Interviewer: The nanobody covers a patch of short strands and loops on a Rieske domain-containing protein from Bacteroidota. Here are the sequences, each numbered sequentially rather than by an antibody scheme.

Target: MLIKIANSPEEINFNGEGIALVTLAGKQICIIRNGDNYYACSATCPHASGDLAKGYIDVLGNIVCPVHQYKFNLKNGRHTGGEPYFLKTYQVQNQKDGIFLII

Starting nanobody: DVQLVESGGGLVQPGGSLRLSCAASESSFSSYRMAWYRQGPGEQRELVAVITSKGRTDYADSVKGRFTISRDNAKNMVYLLMSNLRPEDTAVYYCNRGYYGPWGQGTQVTVSS

Co-folded model of the target and the binder:
């Protein structure tokens, strides 16, 4: 399902870490801006249910949970240390007519 | 409408140290992550250090243990302390929020005998 979330990147309320929290279809989703690229993931850390909207992005572009500092690759959702935790990710499309999320 | 001005570059011998400064004009500076990037001759720009709004730091492997990023929110300043410099650290260094805005002119660091 393709959902338009904004007319332009400037309409998305990113915090100072480049993370925005949105609610779509009853799901809490983080939108992440890293350079010219956009990523999206579930706002709930799969390790201990930490709030990823309160986390940060490391030098390699991983999202870091604020509770236990677990890091997840935003391209594939995998824990970077190889433990069997999987973060649900969503595709973001930045088009001329808007920013879209594929759920 | 963030203006970021880099300074503190120069010529230094291998093993030397430099401290780079980044002056920001934005009044909400303390709420933003800040980063240092560098671009060597003929190379792509690479991220070398990040400091979050809450003061957490992260570094590229190539500079860990030698570079220290810090911030002074009262003065709207970000710093990069570079020690034990090597010829491969030669680059133009830029500060940026890492995710927004145009790049400044940067400050040149040259490490040479």

What does that surface offer?

Designer: One side is a loop carrying target Gly16, Glu17 and Gly18, near Arg33 and Gly35. The other runs from Tyr56 through Ile57 and Asp58 to Val59. Every structure and binding outcome here is computed, and none is measured.

Interviewer: The first trial is R56K/G98Y. How does it fare?

Designer: It ranks far lower than the start. In CDR2, binder Arg56 originally lies against target Tyr56 and hydrogen-bonds to target Gln69, while Gly98 in CDR3 only grazes target Asn34 and Gly35. The variant has no reliable placement, so I cannot separate the shorter lysine from the added ring. The starting design remains the running best.

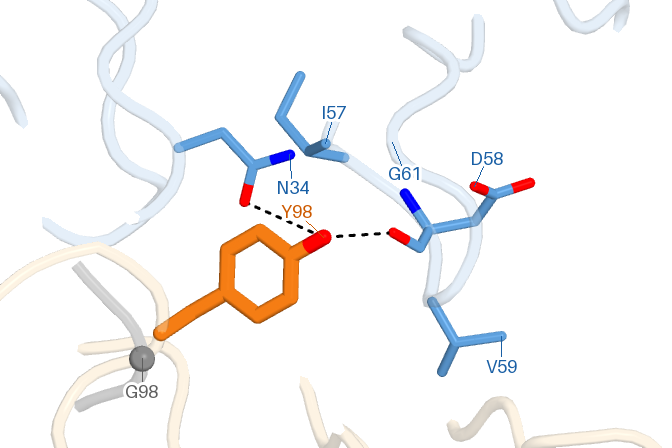
G98Y near target Asn34, Ile57, Asp58 and Val59, with the old side chain gray, the new one orange and target residues blue. These views use one predicted model apiece and draw its polar contacts as dashes; some don't hold up in repeat predictions, and the text doesn't count them.

Interviewer: What about T52Y/Y100Q?

Designer: Computed binding goes down sharply. Binder Thr52 in CDR2 ordinarily sits against target Glu17 and Tyr56, and binder Tyr100 in CDR3 rests on target Arg33. One mutation adds bulk and the other removes a ring, but the resulting pose is too uncertain to show which matters.

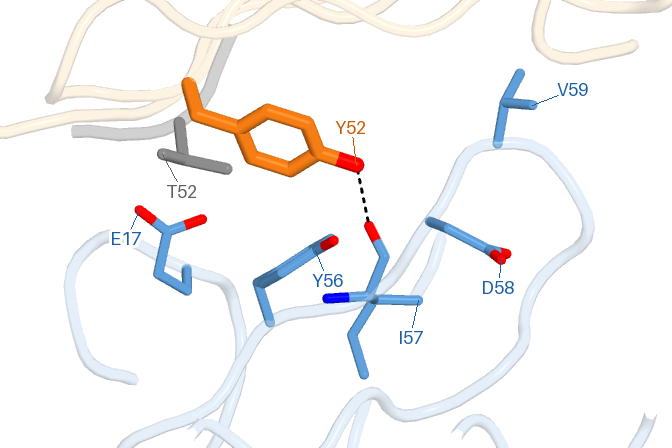
T52Y with target Glu17, Tyr56 and Ile57.

Interviewer: And D58T/Y100N?

Designer: That pair is predicted to bind far more weakly, with no dependable pose. Binder Asp58 in CDR2 sits close to the like-charged target Asp58, but it also hydrogen-bonds to the backbone of target Val59. Removing the charge could cost that bond, although the loss of the binder's Tyr100 ring is another possible cause.

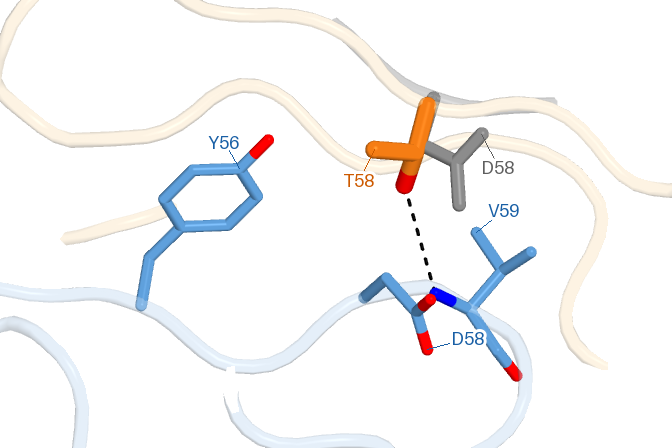
D58T beside target Tyr56, Asp58 and Val59.

Interviewer: Next comes R56I/Y99W.

Designer: It ranks higher and becomes the running best. Binder Ile56 still meets target Tyr56, though the bond to target Gln69 is gone. Where binder Tyr99 touched only target Arg33, Trp99 spreads across target Gly16, Glu17, Gly18 and Arg33, and its backbone hydrogen-bonds to that arginine. Binder Tyr100 loses its contact there. A broad ring plausibly suits the exposed backbone of a glycine-rich loop, but either mutation could supply the gain.

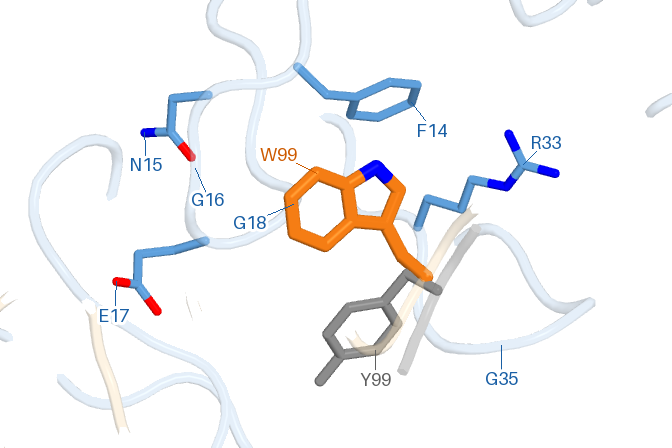
Y99W with target Gly16, Glu17, Gly18 and Arg33.

Interviewer: What does T52I/S53D do on that background?

Designer: The predicted effect is strongly negative, and the model cannot settle on a complex. In the running best, binder Ser53 in CDR2 hydrogen-bonds to target Glu17 through both backbone and side chain. Aspartate would put a negative charge beside that glutamate, while isoleucine would enlarge neighboring binder Thr52 and remove its hydroxyl. Either might unseat the loop.

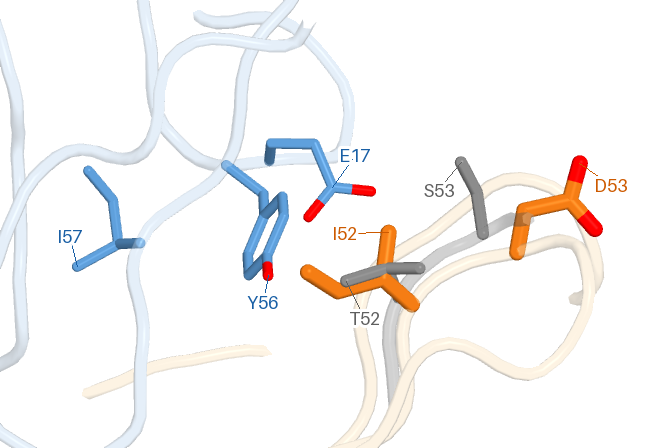
T52I/S53D laid onto the earlier design's pose, with target Glu17, Tyr56 and Ile57.

Interviewer: How about Y59F alone?

Designer: Computed binding is essentially unchanged. Binder position 59 in CDR2 only brushes target Val59 with either ring, so the hydroxyl seems to contribute little. The running best keeps its tyrosine.

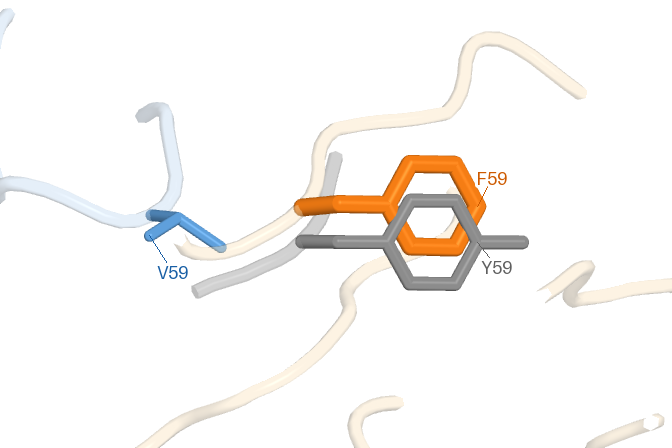
Y59F next to target Val59.

Interviewer: And V50I?

Designer: This design is predicted to bind more tightly, and it is carried forward. Binder Val50 in CDR2 has no consistent contact, whereas isoleucine reaches target Tyr56, Asp58 and Val59. One extra methylene apparently fills a gap against that stretch. CDR3 adjusts too: binder Trp99 trades its backbone bond with target Arg33 for one with target Gly35, and binder Tyr100 returns to target Arg33.

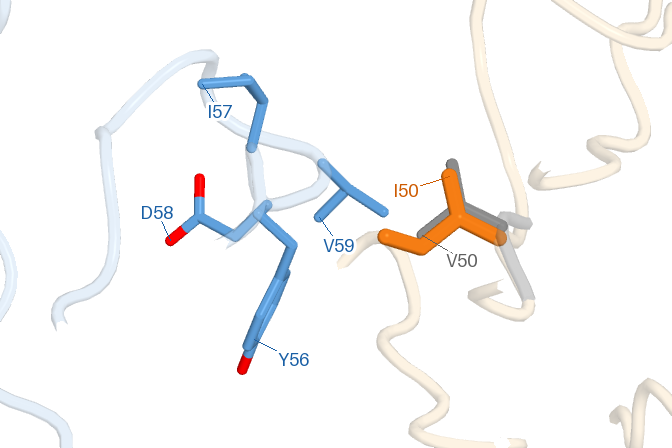
V50I with target Tyr56, Ile57, Asp58 and Val59.

Interviewer: Where does D58N/W99K land?

Designer: It ranks far lower than the running best. Binder Asn58 keeps the bond to the target Val59 backbone and removes the clash of charges. Binder Lys99, however, touches only target Gly35, giving up the tryptophan's backbone bond there and its contacts with target Glu17, Gly18 and Arg33. That makes the missing ring my suspect, though neither mutation is isolated.

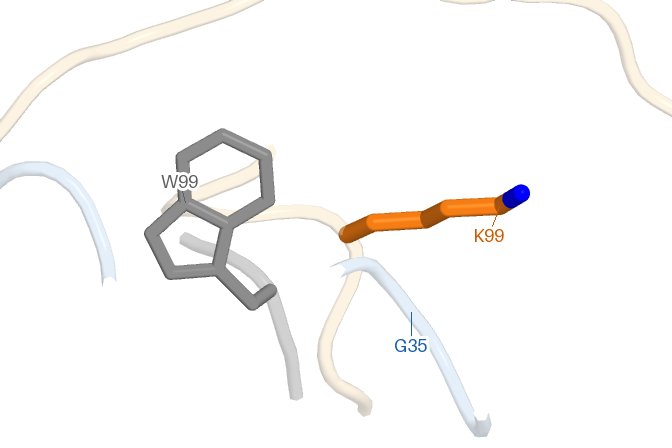
W99K near target Gly35, with the old binder laid onto the new pose.

Interviewer: What happens with G98F?

Designer: Computed binding goes down. Binder Gly98 has no lasting contact in the running best, and phenylalanine merely skims target Asn15, Gly16 and Gly18. Meanwhile, binder Trp99 loses target Gly18 and Arg33, and touches target Gly35 without its backbone bond. In this variant the new ring seems to displace its neighbor for little return, so it is set aside.

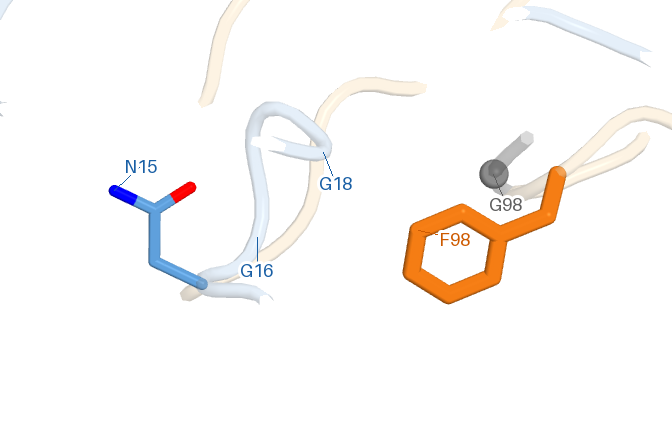
G98F with target Asn15, Gly16 and Gly18.

Interviewer: Then R33H/I56P?

Designer: The predicted effect is strongly negative, with no trustworthy placement. Binder Arg33 in CDR1 normally bridges the site: it makes a backbone-to-backbone bond with target Gly16, lies along Glu17 and hydrogen-bonds to the Ile57 backbone. Histidine may be too short for that span, and proline could distort CDR2 where binder Ile56 meets target Tyr56.

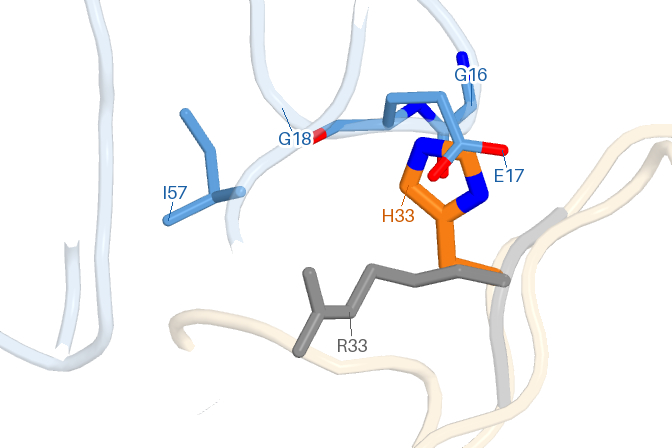
R33H laid onto the earlier design's pose, with target Gly16, Glu17, Gly18 and Ile57.

Interviewer: What does G101E do?

Designer: It ranks about level, and the running best stays as it is. Neither glycine nor glutamate at this CDR3 position makes a persistent contact. The loop shifts somewhat, as the backbone bond to target Gly35 passes from binder Trp99 to Gly98, which looks like an even exchange.

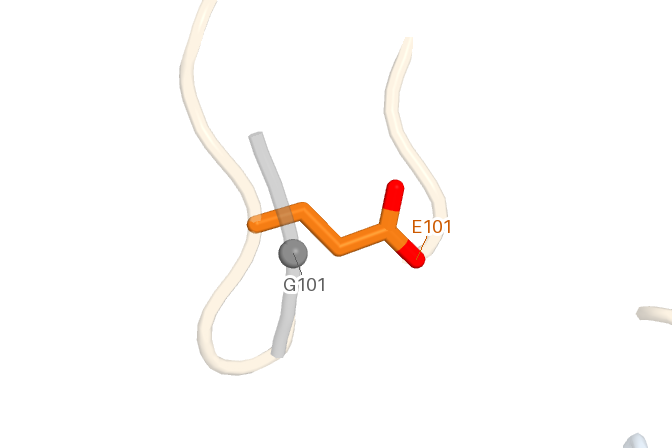
G101E, with no target residue close enough to be drawn.

Interviewer: And S53P?

Designer: The variant is predicted to bind far more weakly, and its pose is unresolved. Proline has neither a hydroxyl nor a backbone NH, so it cannot donate the hydrogen bonds that binder Ser53 offers target Glu17. It may also bend the loop. As a lone mutation, it shows how sensitive this position is.

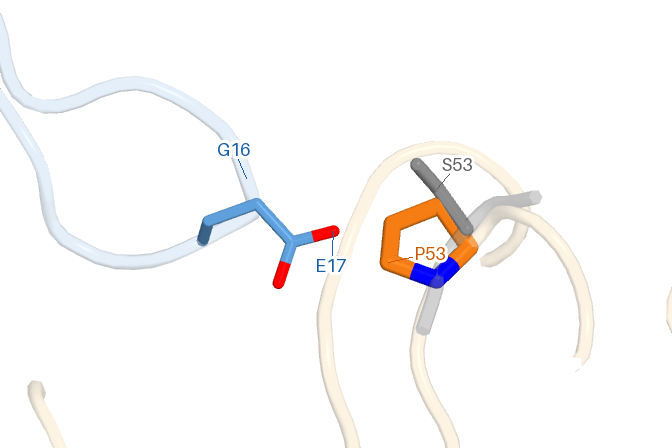
S53P beside target Gly16 and Glu17.

Interviewer: How does D58E fare?

Designer: Computed binding goes down sharply. Binder Glu58 gains a salt bridge with target Lys71 and a hydrogen bond to target Tyr56, but loses the aspartate's contact and backbone bond with target Val59, and it remains close to target Asp58. Binder Tyr100 also leaves target Arg33, and the bond to target Gly35 moves from binder Trp99 to Gly98. I infer that the shorter side chain's fit matters more than a new salt bridge.

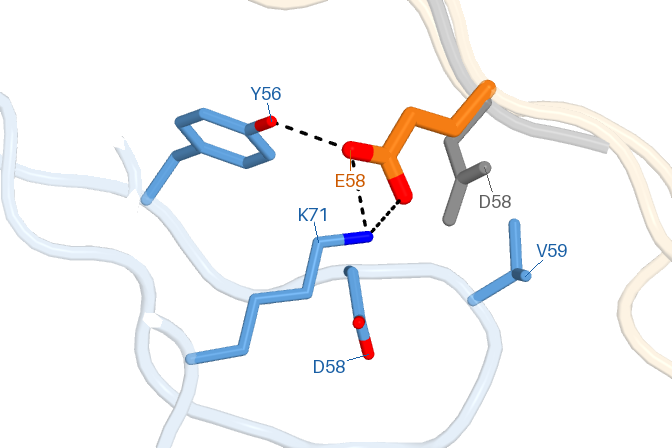
D58E with target Tyr56, Asp58, Val59 and Lys71.

Interviewer: What about T52S/D58L?

Designer: It ranks far lower, and no convincing complex emerges. Serine removes a methyl group from binder Thr52, where it meets target Glu17 and Tyr56. Leucine at binder position 58 has no polar group for the target Val59 backbone. Both are plausible costs, but their shares are unknown.

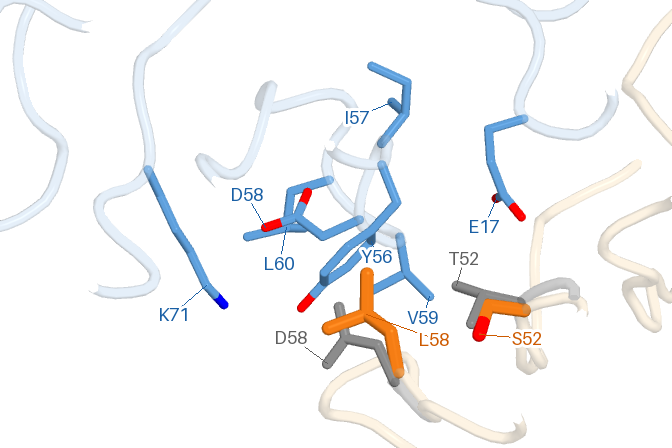
T52S/D58L laid onto the earlier design's pose, with target Glu17, Tyr56, Asp58 and Val59.

Interviewer: Next is Y32K/S53N.

Designer: The pair is predicted to bind more weakly. Binder Tyr32 in CDR1 covers target Gly16, which lysine hardly reaches. Binder Asn53 keeps the backbone bond to target Glu17 but loses the one made by serine's side chain. Both mutations thin the contact with the same loop, so either may contribute.

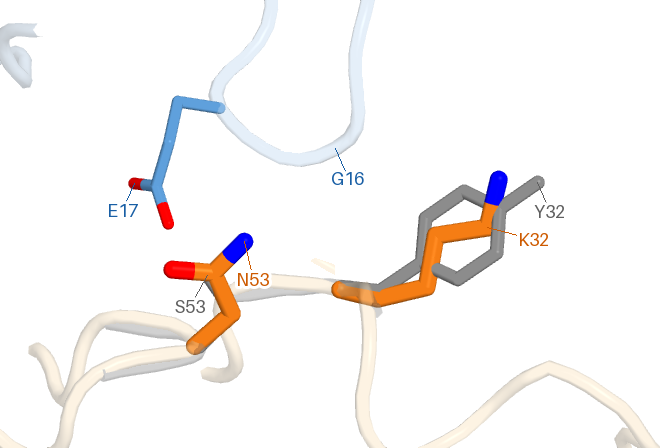
Y32K/S53N with target Gly16 and Glu17.

Interviewer: And R33P/T52K?

Designer: The predicted effect is strongly negative, leaving no credible pose to inspect. Proline removes binder Arg33's long side chain and could upset its backbone pairing with target Gly16. Lysine might seem a good partner for target Glu17, but it may not fit the space binder Thr52 occupies beside target Tyr56.

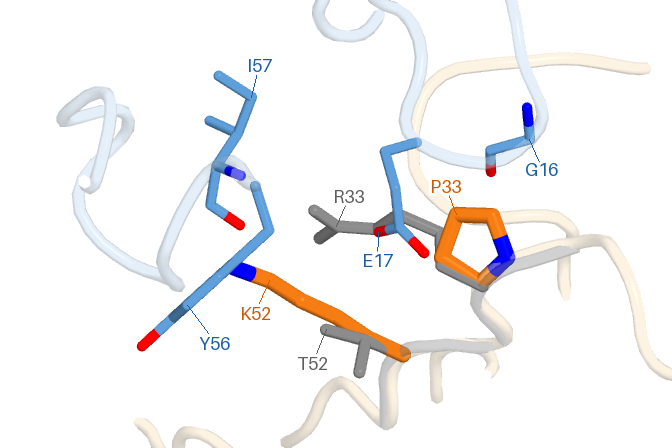
R33P/T52K laid onto the earlier design's pose, with target Gly16, Glu17, Tyr56 and Ile57.

Interviewer: What happens with G98F/G101E together?

Designer: Computed binding goes up, making this the running best, although G98F alone ranks lower and G101E alone is neutral. Binder Phe98 now rests against target Glu17 and Gly18, where glycine has no stable contact. Binder Trp99 gives up target Gly18 and Arg33 and settles against Gly35, while binder Arg33 loses its bond to target Ile57. Binder Glu101 still has no steady partner, so the contacts do not explain its role. It may favor a loop shape that seats the phenylalanine.

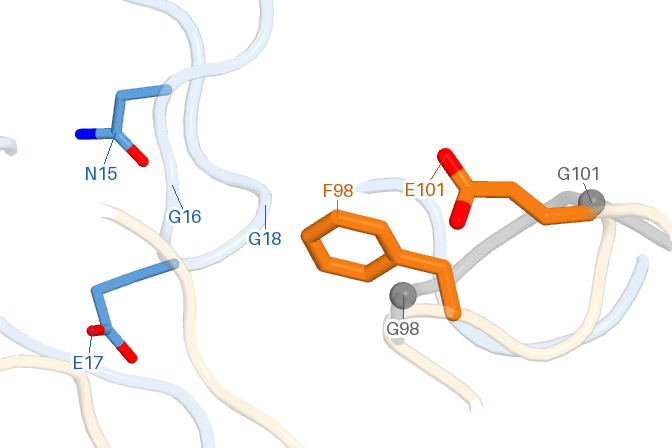
G98F/G101E with target Asn15, Gly16, Glu17 and Gly18.

Interviewer: Which design is the best overall?

Designer: That last one, which carries V50I/R56I/G98F/Y99W/G101E. It ranks far higher than the start, and its predicted interface is confident.

Final nanobody: DVQLVESGGGLVQPGGSLRLSCAASESSFSSYRMAWYRQGPGEQRELVAIITSKGITDYADSVKGRFTISRDNAKNMVYLLMSNLRPEDTAVYYCNRFWYEPWGQGTQVTVSS

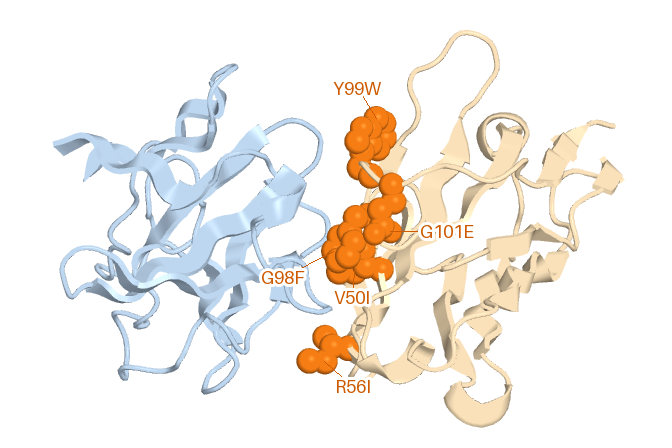
The final complex, with the target pale blue, the binder pale orange and side chains that differ from the start as orange spheres.

Interviewer: So what does this target want from a binder?

Designer: Around target Gly16 and Glu17, the predictions favor keeping binder Tyr32, Arg33, Thr52 and Ser53: a ring over the glycine, a long positive side chain along the glutamate, and compact polar residues beside it. Ser53 has the clearest support, since the others change only in pairs.

Along target Tyr56 to Val59, they favor hydrophobic contact from binder Ile50, Ile56 and framework Leu47. They also favor binder Asp58, which bonds to the target Val59 backbone despite the nearby like charge.

In CDR3, the preference is for aromatic rings: binder Phe98 on target Glu17 and Gly18, Trp99 on target Gly35, and Tyr100 on target Arg33. The predictions argue against proline at binder position 53, glutamate at 58 and Phe98 without Glu101. Less directly, they discourage bulk at binder position 52 and the loss of rings at 99 or 100.